Target, an adenylyltransferase AadA C-terminal domain-containing protein from Morganella: MPLLNGDAAVIFDAVPQTDLKRAFSATLAQWNTPEDWENDECNIILALSRIAYTLTTWHIASKADAAAWLAESISDPQLQQLLQAAKHSYLTGESFPVSDKQAISCCILSLRALCDEKLS

Starting binder, a nanobody (VHH): EVQLVESGGGLVQPGRSLTLSCAASGFTLRIFVMGWYRQAPGKQRELVAAISSGTTDYADSVKGRFTISRDNAKNSIYLQMNSLRPEDTALYYCARSYLFGGVYGADVWGQGTQVTVSS

This is the structural model for those sequences.
Amino acid sequence: MPLLNGDAAVIFDAVPQTDLKRAFSATLAQWNTPEDWENDECNIILALSRIAYTLTTWHIASKADAAAWLAESISDPQLQQLLQAAKHSYLTGESFPVSDKQAISCCILSLRALCDEKLS
Amino acid sequence: EVQLVESGGGLVQPGRSLTLSCAASGFTLRIFVMGWYRQAPGKQRELVAAISSGTTDYADSVKGRFTISRDNAKNSIYLQMNSLRPEDTALYYCARSYLFGGVYGADVWGQGTQVTVSS
């Protein structure tokens, strides 16, 4: 059930789902290894959040709103913390913490896997 | 293949207890909000209980009687239903849940297990 309320969320019924899924699949294919997200970790986490949001709800959200939604919808505290940090960095312009490279890679790959599941 | 399979439903007398189980395959249950939902005949499906990493949430009608739990090693969730009432009669669904505008939705559903409470 992709829609659970009738609030002011934008519905994607004007865009064929197969075309959107194909575009998302091409976008996701860019992000496979740490070299793909080095120096761009925050933007990629936010992009993955927007893709996951659209594939789950069939609505559009800002980067900040999608990250917030995903942080509420994910149960893993490490993933929640990184999503909140990406949102914070985006909204404030402060640096995104990149010291824990393994946690960042796990986050990106987990979000990538969620998105891939929705496309298959 | 992502899948949820419920079990444990049945016919029970009012005041008795029942435990529902839900096994997940194809994804790691631990990283998602999970929920139990129910649908009585002629009514809309409603959230019964939800569980995340640090919290649980219950419908008012079941609070104090039902307990949701999670066993990450078995990739499963459970619903312990105590003090069952005839109005708990419904088809019970396990679901992988998310929040949208403060309301629970779900993107993966089980096939459901029937609970019937009758004297």

The site on the target was mostly helical, with a loop from Ile74 to Asp76. The binder's CDR1 and CDR2 gathered around that loop, and its framework Arg70 hydrogen-bonded to target Ser75. CDR3 covered target Tyr53, Thr56, Thr57, His59, Trp69 and Ser73, and formed salt bridges with Glu117 and Lys118 on a target helix.

All structures and mutation effects were inferred from a model's predictions of the interface, not measured. Numbering is sequential along each chain and follows no antibody scheme.

## Variant 1: Val33 to Ile

Mutating binder Val33 to Ile in CDR1 gave a predicted gain over the start. Both side chains rested against target Ser73, so no new partner explained the result. Isoleucine keeps valine's branched shape and adds a carbon, which may have filled the space more closely. This variant became the current lead.

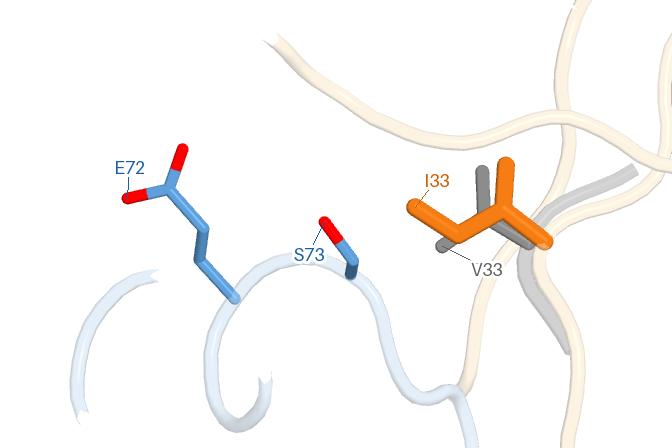
Val33 to Ile beside target Glu72 and Ser73, with the old side chain in gray, the new one in orange and target residues in blue. Here and below, any dashes link polar atoms that lie close in one sampled model; a bond that most other predictions lack is treated as absent in the text.

## Variant 2: Arg30 to Ala and Ile33 to Val

Arg30 to Ala together with Ile33 to Val, both in CDR1, ranked far worse than the current lead. Binder Arg30 had made a salt bridge with target Asp76 and a backbone hydrogen bond to Ser75, but the variant could not be placed reliably on the target. Since the starting design had docked with Val33, the missing arginine was the likelier cause of that failure, although the valine may have added to the loss.

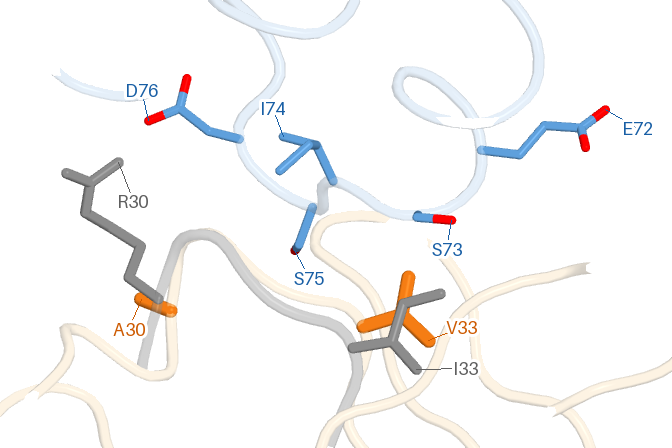
Arg30 to Ala and Ile33 to Val, with the target stretch from Glu72 to Asp76.

## Variant 3: Phe100 to Pro

The calculation strongly disfavored Phe100 to Pro in CDR3. The phenyl ring had lain against target Tyr53, Thr57 and His59, and with proline no dependable binding geometry emerged. Proline offers less nonpolar surface and also restricts the backbone, so it may have distorted CDR3 as well as uncovering this patch.

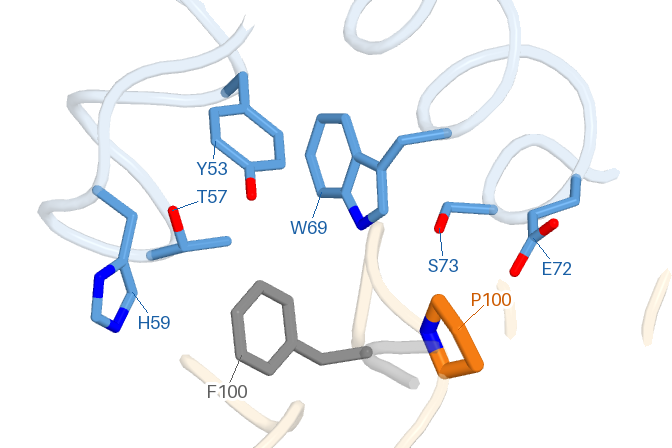
Phe100 to Pro, laid onto the earlier design's pose, near target Tyr53, Thr57, His59 and Trp69.

## Variant 4: Tyr98 to Ser

Changing Tyr98 to Ser in CDR3 brought a large predicted loss. The tyrosine had packed against target Thr56 and Trp69, whereas the variant's position on the target was uncertain. A small, polar serine probably could not replace the broad surface of the ring.

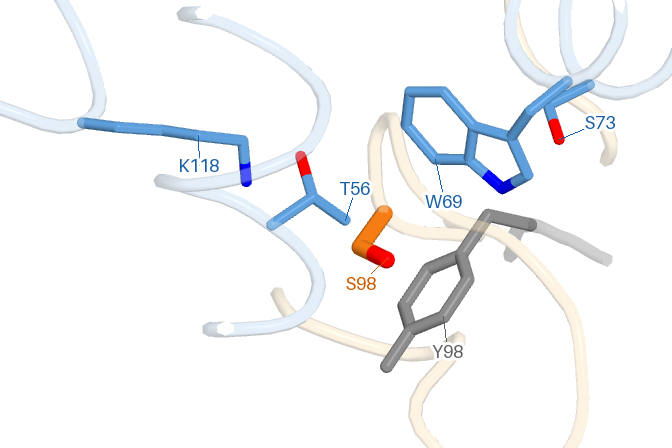
Tyr98 to Ser, superimposed on the earlier design's pose, with target Thr56, Trp69, Ser73 and Lys118.

## Variant 5: Arg96 to Asn

With Arg96 to Asn in CDR3, the nanobody was much less likely to bind, by the model. Binder Arg96 had formed a salt bridge with target Glu117 while sitting near the like charge of Lys118. The short, neutral asparagine yielded no convincing complex, which suggested that pairing with Glu117 was worth more than any relief from repulsion.

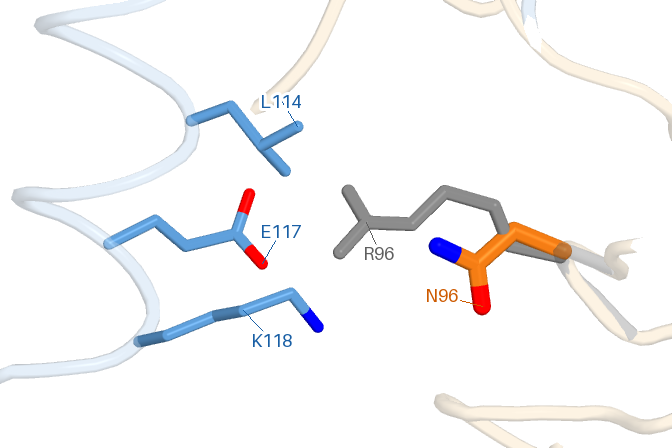
Arg96 to Asn, laid onto the earlier design's pose, beside target Leu114, Glu117 and Lys118.

## Variant 6: Ser97 to Leu and Leu99 to Lys

The CDR3 mutations Ser97 to Leu and Leu99 to Lys together ranked better. Binder residue 97 only grazed target Ser73, before and after. Lys99, like the leucine before it, leaned on target Glu72 and hydrogen-bonded through its backbone to Trp69 and Ser73.

A positive charge near Glu72 could have been useful, but no salt bridge appeared, and neither mutation was tested alone. Both joined Ile33 in the current lead.

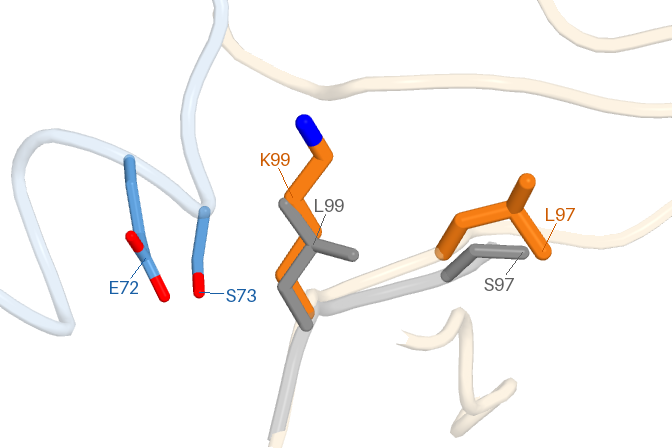
Ser97 to Leu and Leu99 to Lys, with target Glu72 and Ser73.

## Variant 7: Ile33 to Tyr

Ile33 to Tyr was predicted to be very harmful. The larger side chain extended its contact from target Ser73 to Ile74 and Ser75, while binder Ile31 newly met target Leu79 and binder Phe100 met target Trp69. However, binder Arg70 lost its hydrogen bond to target Ser75, and binder Tyr98 came away from target Thr56 and Trp69. The ring seemed to have shifted the nanobody, gaining local contact at the cost of more valuable interactions.

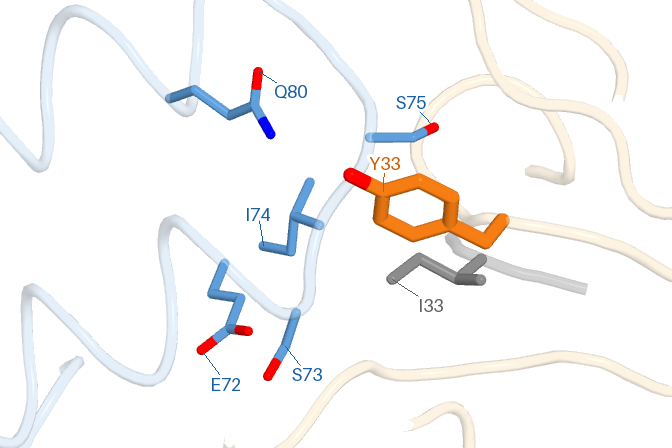
Ile33 to Tyr among target Glu72, Ser73, Ile74, Ser75 and Gln80.

## Variant 8: Phe100 to Ile

Phe100 to Ile was predicted to be harmless, ranking about level with the current lead. Isoleucine kept the contact with target Thr57 but no longer reached Tyr53 or His59. An aromatic ring therefore appeared dispensable, making backbone restriction a more plausible explanation for the earlier proline result. The current lead retained Phe100.

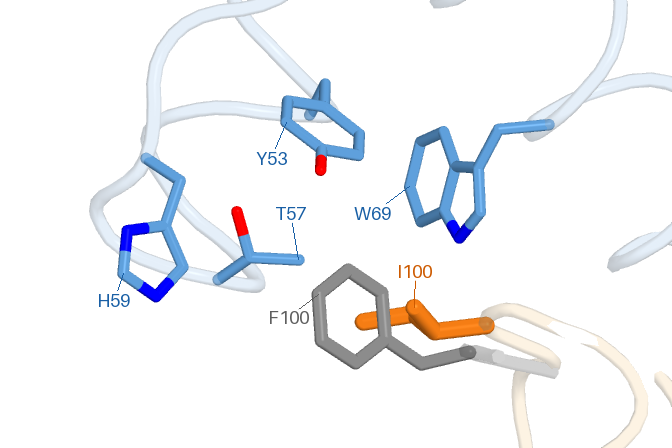
Phe100 to Ile, with target Tyr53, Thr57, His59 and Trp69.

## Variant 9: Phe32 to Arg and Phe100 to Arg

Combining Phe32 to Arg in CDR1 with Phe100 to Arg in CDR3 was heavily disfavored by the calculation. In the current lead, binder Phe32 had covered target Leu114 and made a backbone hydrogen bond to Ser75, while binder Phe100 had covered target Tyr53, Thr57 and His59. The model found no trustworthy placement for the variant. Burying a charge at either patch could have been costly, but the two effects could not be separated.

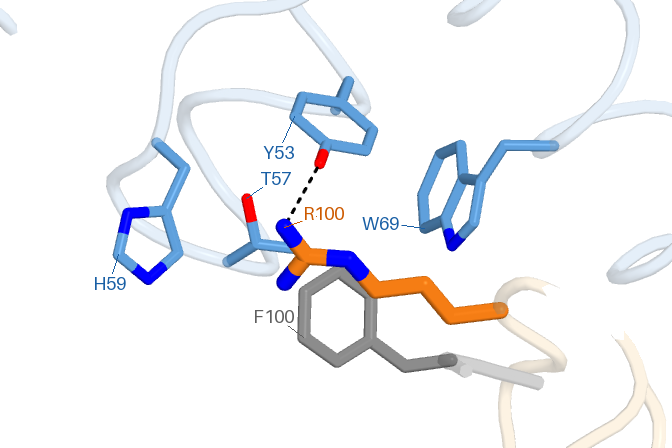
The Phe100 to Arg mutation, near target Tyr53, Thr57, His59 and Trp69.

## Variant 10: Ile33 to Val

Reverting Ile33 to Val on its own ranked worse. Where isoleucine had packed against target Ser73, valine only brushed the stretch from Glu72 to Ser75. Taken with variants 1 and 7, this pointed to a size preference, with valine a little too small and tyrosine too bulky. Ile33 stayed.

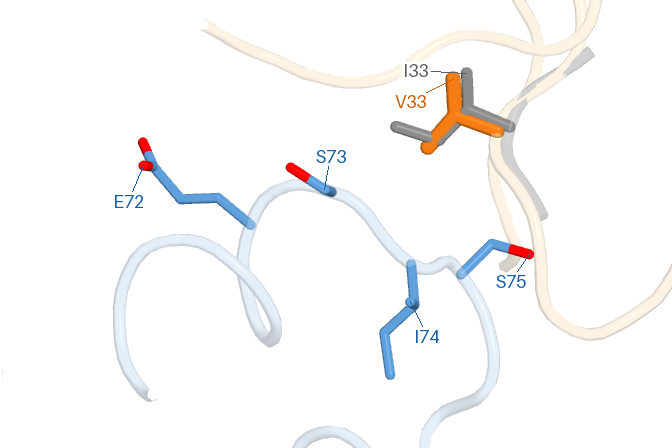
Ile33 to Val alongside target Glu72, Ser73, Ile74 and Ser75.

## Variant 11: Val103 to Arg

Val103 to Arg in CDR3 was favored by the calculation. Neither residue made a consistent contact with the target, so the contacts did not explain the gain. An effect on loop shape or surface charge was possible. Arg103 was carried into the current lead.

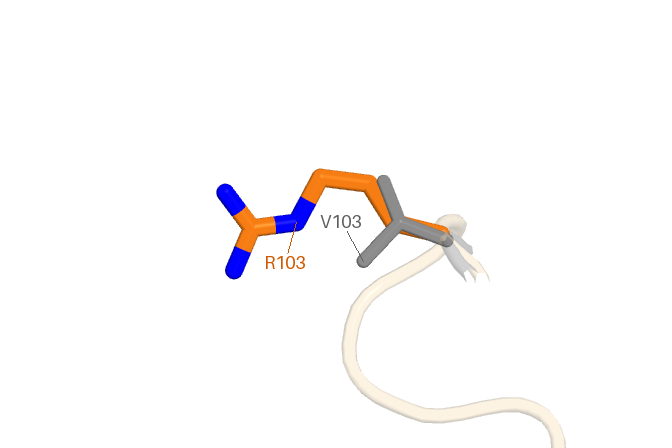
Val103 to Arg, with no target residue close enough to be drawn.

## Variant 12: Ile31 to Tyr

A predicted loss followed from Ile31 to Tyr in CDR1. The backbone-to-backbone hydrogen bond with target Ser75 survived, but the side chain traded contact with Ile74 for Asp76 and Leu79. The compact, nonpolar pairing of two isoleucines may have suited this loop better, and Ile31 was retained.

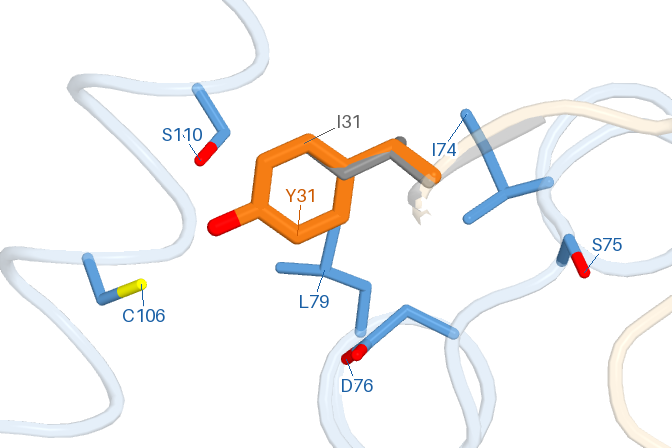
Ile31 to Tyr, with nearby target residues including Ile74, Ser75, Asp76 and Leu79.

## Variant 13: Ser53 to Pro

In CDR2, Ser53 to Pro ranked far worse. The serine had hydrogen-bonded to target Ser75 through both its backbone and its side chain, and had touched Pro77. Proline merely rested against Ser75. It has neither a backbone NH nor a hydroxyl, which probably accounted for the loss. Binder Ile31 gained contact with target Asp76 and binder Phe32 gained a backbone hydrogen bond to target Ser75, but these did not compensate.

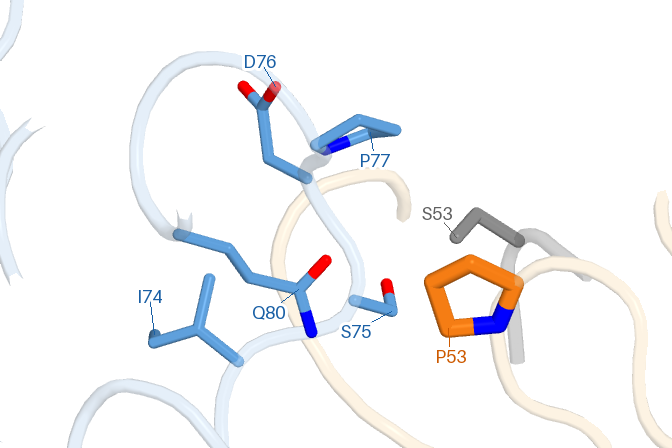
Ser53 to Pro beside target Ile74, Ser75, Asp76, Pro77 and Gln80.

## Variant 14: Tyr98 to Ser

Tyr98 to Ser, now made alongside Leu97, Lys99 and Arg103, again produced a large predicted loss. This time a complex could be modelled. Serine touched target Ser73 instead of Thr56 and Trp69, and binder Phe100 slipped off target His59. The tyrosine thus seemed both to supply packing and to help position the neighboring part of CDR3.

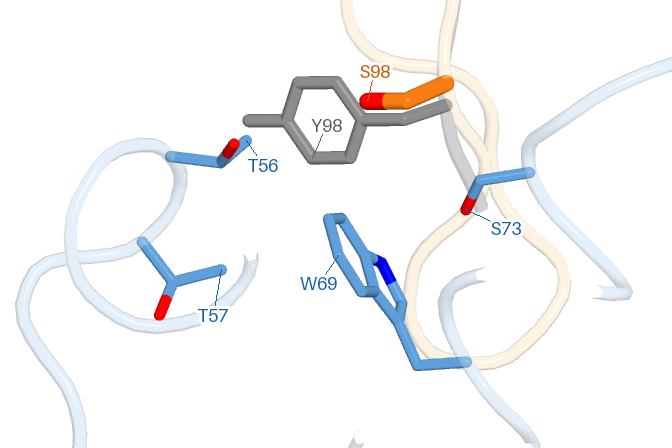
Tyr98 to Ser, with target Thr56, Thr57, Trp69 and Ser73.

## Variant 15: Asp107 to Tyr

Asp107 to Tyr in CDR3 made binding much less likely, by the model. The aspartate had paired with target Lys118 despite the nearby negative charge of Glu117, and the tyrosine variant had no well-defined binding mode. Loss of the salt bridge, the added bulk, or both could have been responsible.

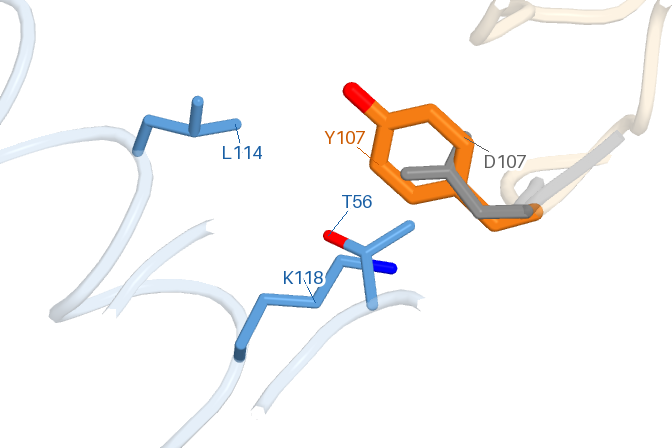
Asp107 to Tyr near target Thr56, Leu114 and Lys118.

## Variant 16: Arg96 to Phe and Phe100 to Gln

Arg96 to Phe with Phe100 to Gln ranked far worse than the current lead. The mutations removed the charge that had paired with target Glu117 and the ring that had lain on target Tyr53, Thr57 and His59, and no reliable complex was predicted. The result echoed the loss of Arg96 in variant 5, although it could not be assigned to either mutation alone.

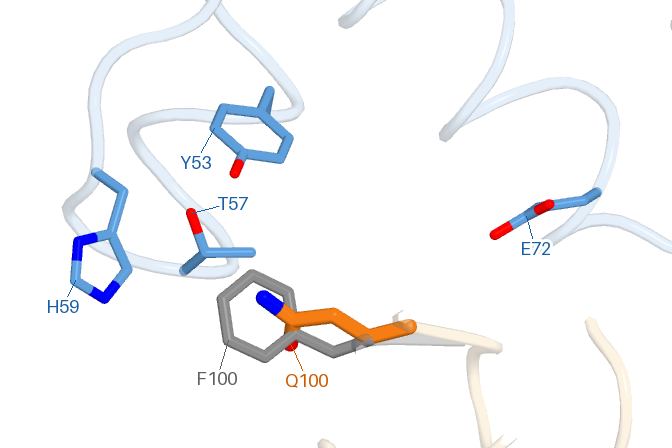
The Phe100 to Gln mutation, laid onto the earlier design's pose, with target Tyr53, Thr57, His59 and Glu72.

## The best-ranked design

Variant 11 ranked best overall: EVQLVESGGGLVQPGRSLTLSCAASGFTLRIFIMGWYRQAPGKQRELVAAISSGTTDYADSVKGRFTISRDNAKNSIYLQMNSLRPEDTALYYCARLYKFGGRYGADVWGQGTQVTVSS

It carried Val33 to Ile, Ser97 to Leu, Leu99 to Lys and Val103 to Arg. It ranked far better than the start, and its interface was predicted with moderate confidence.

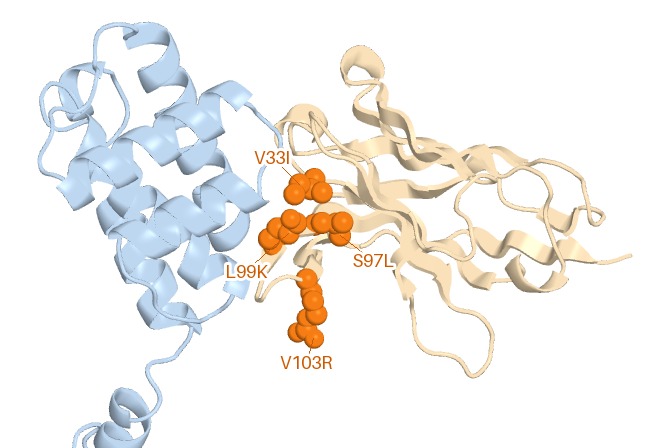
The whole final complex, with the target in pale blue, the binder in pale orange and the side chains that differ from the start as orange spheres.

## What the predictions favored

Around the target's Ile74 to Asp76 loop, the predictions favored polar partners combined with medium-sized nonpolar side chains. Binder Ser53, Arg70 and the Ile31 backbone hydrogen-bonded to target Ser75, and binder Arg30 paired with target Asp76. Isoleucines at binder positions 31 and 33 fitted against target Ile74 and Ser73, respectively.

In CDR3, they favored the large ring of binder Tyr98 against target Thr56 and Trp69, and the complementary charges of binder Arg96 and Asp107 opposite target Glu117 and Lys118. Binder position 100 accepted either of the hydrophobic residues Phe and Ile. Leu97 with Lys99, and separately Arg103, were predicted to help for reasons the contacts left open. Binder Phe32 covered target Leu114 but was never changed alone.

The changes to avoid, by the model, were removing the salt-bridging charges, shrinking Tyr98 to Ser or Ile33 to Val, placing tyrosine at binder position 31 or 33, and introducing proline at position 53 or 100.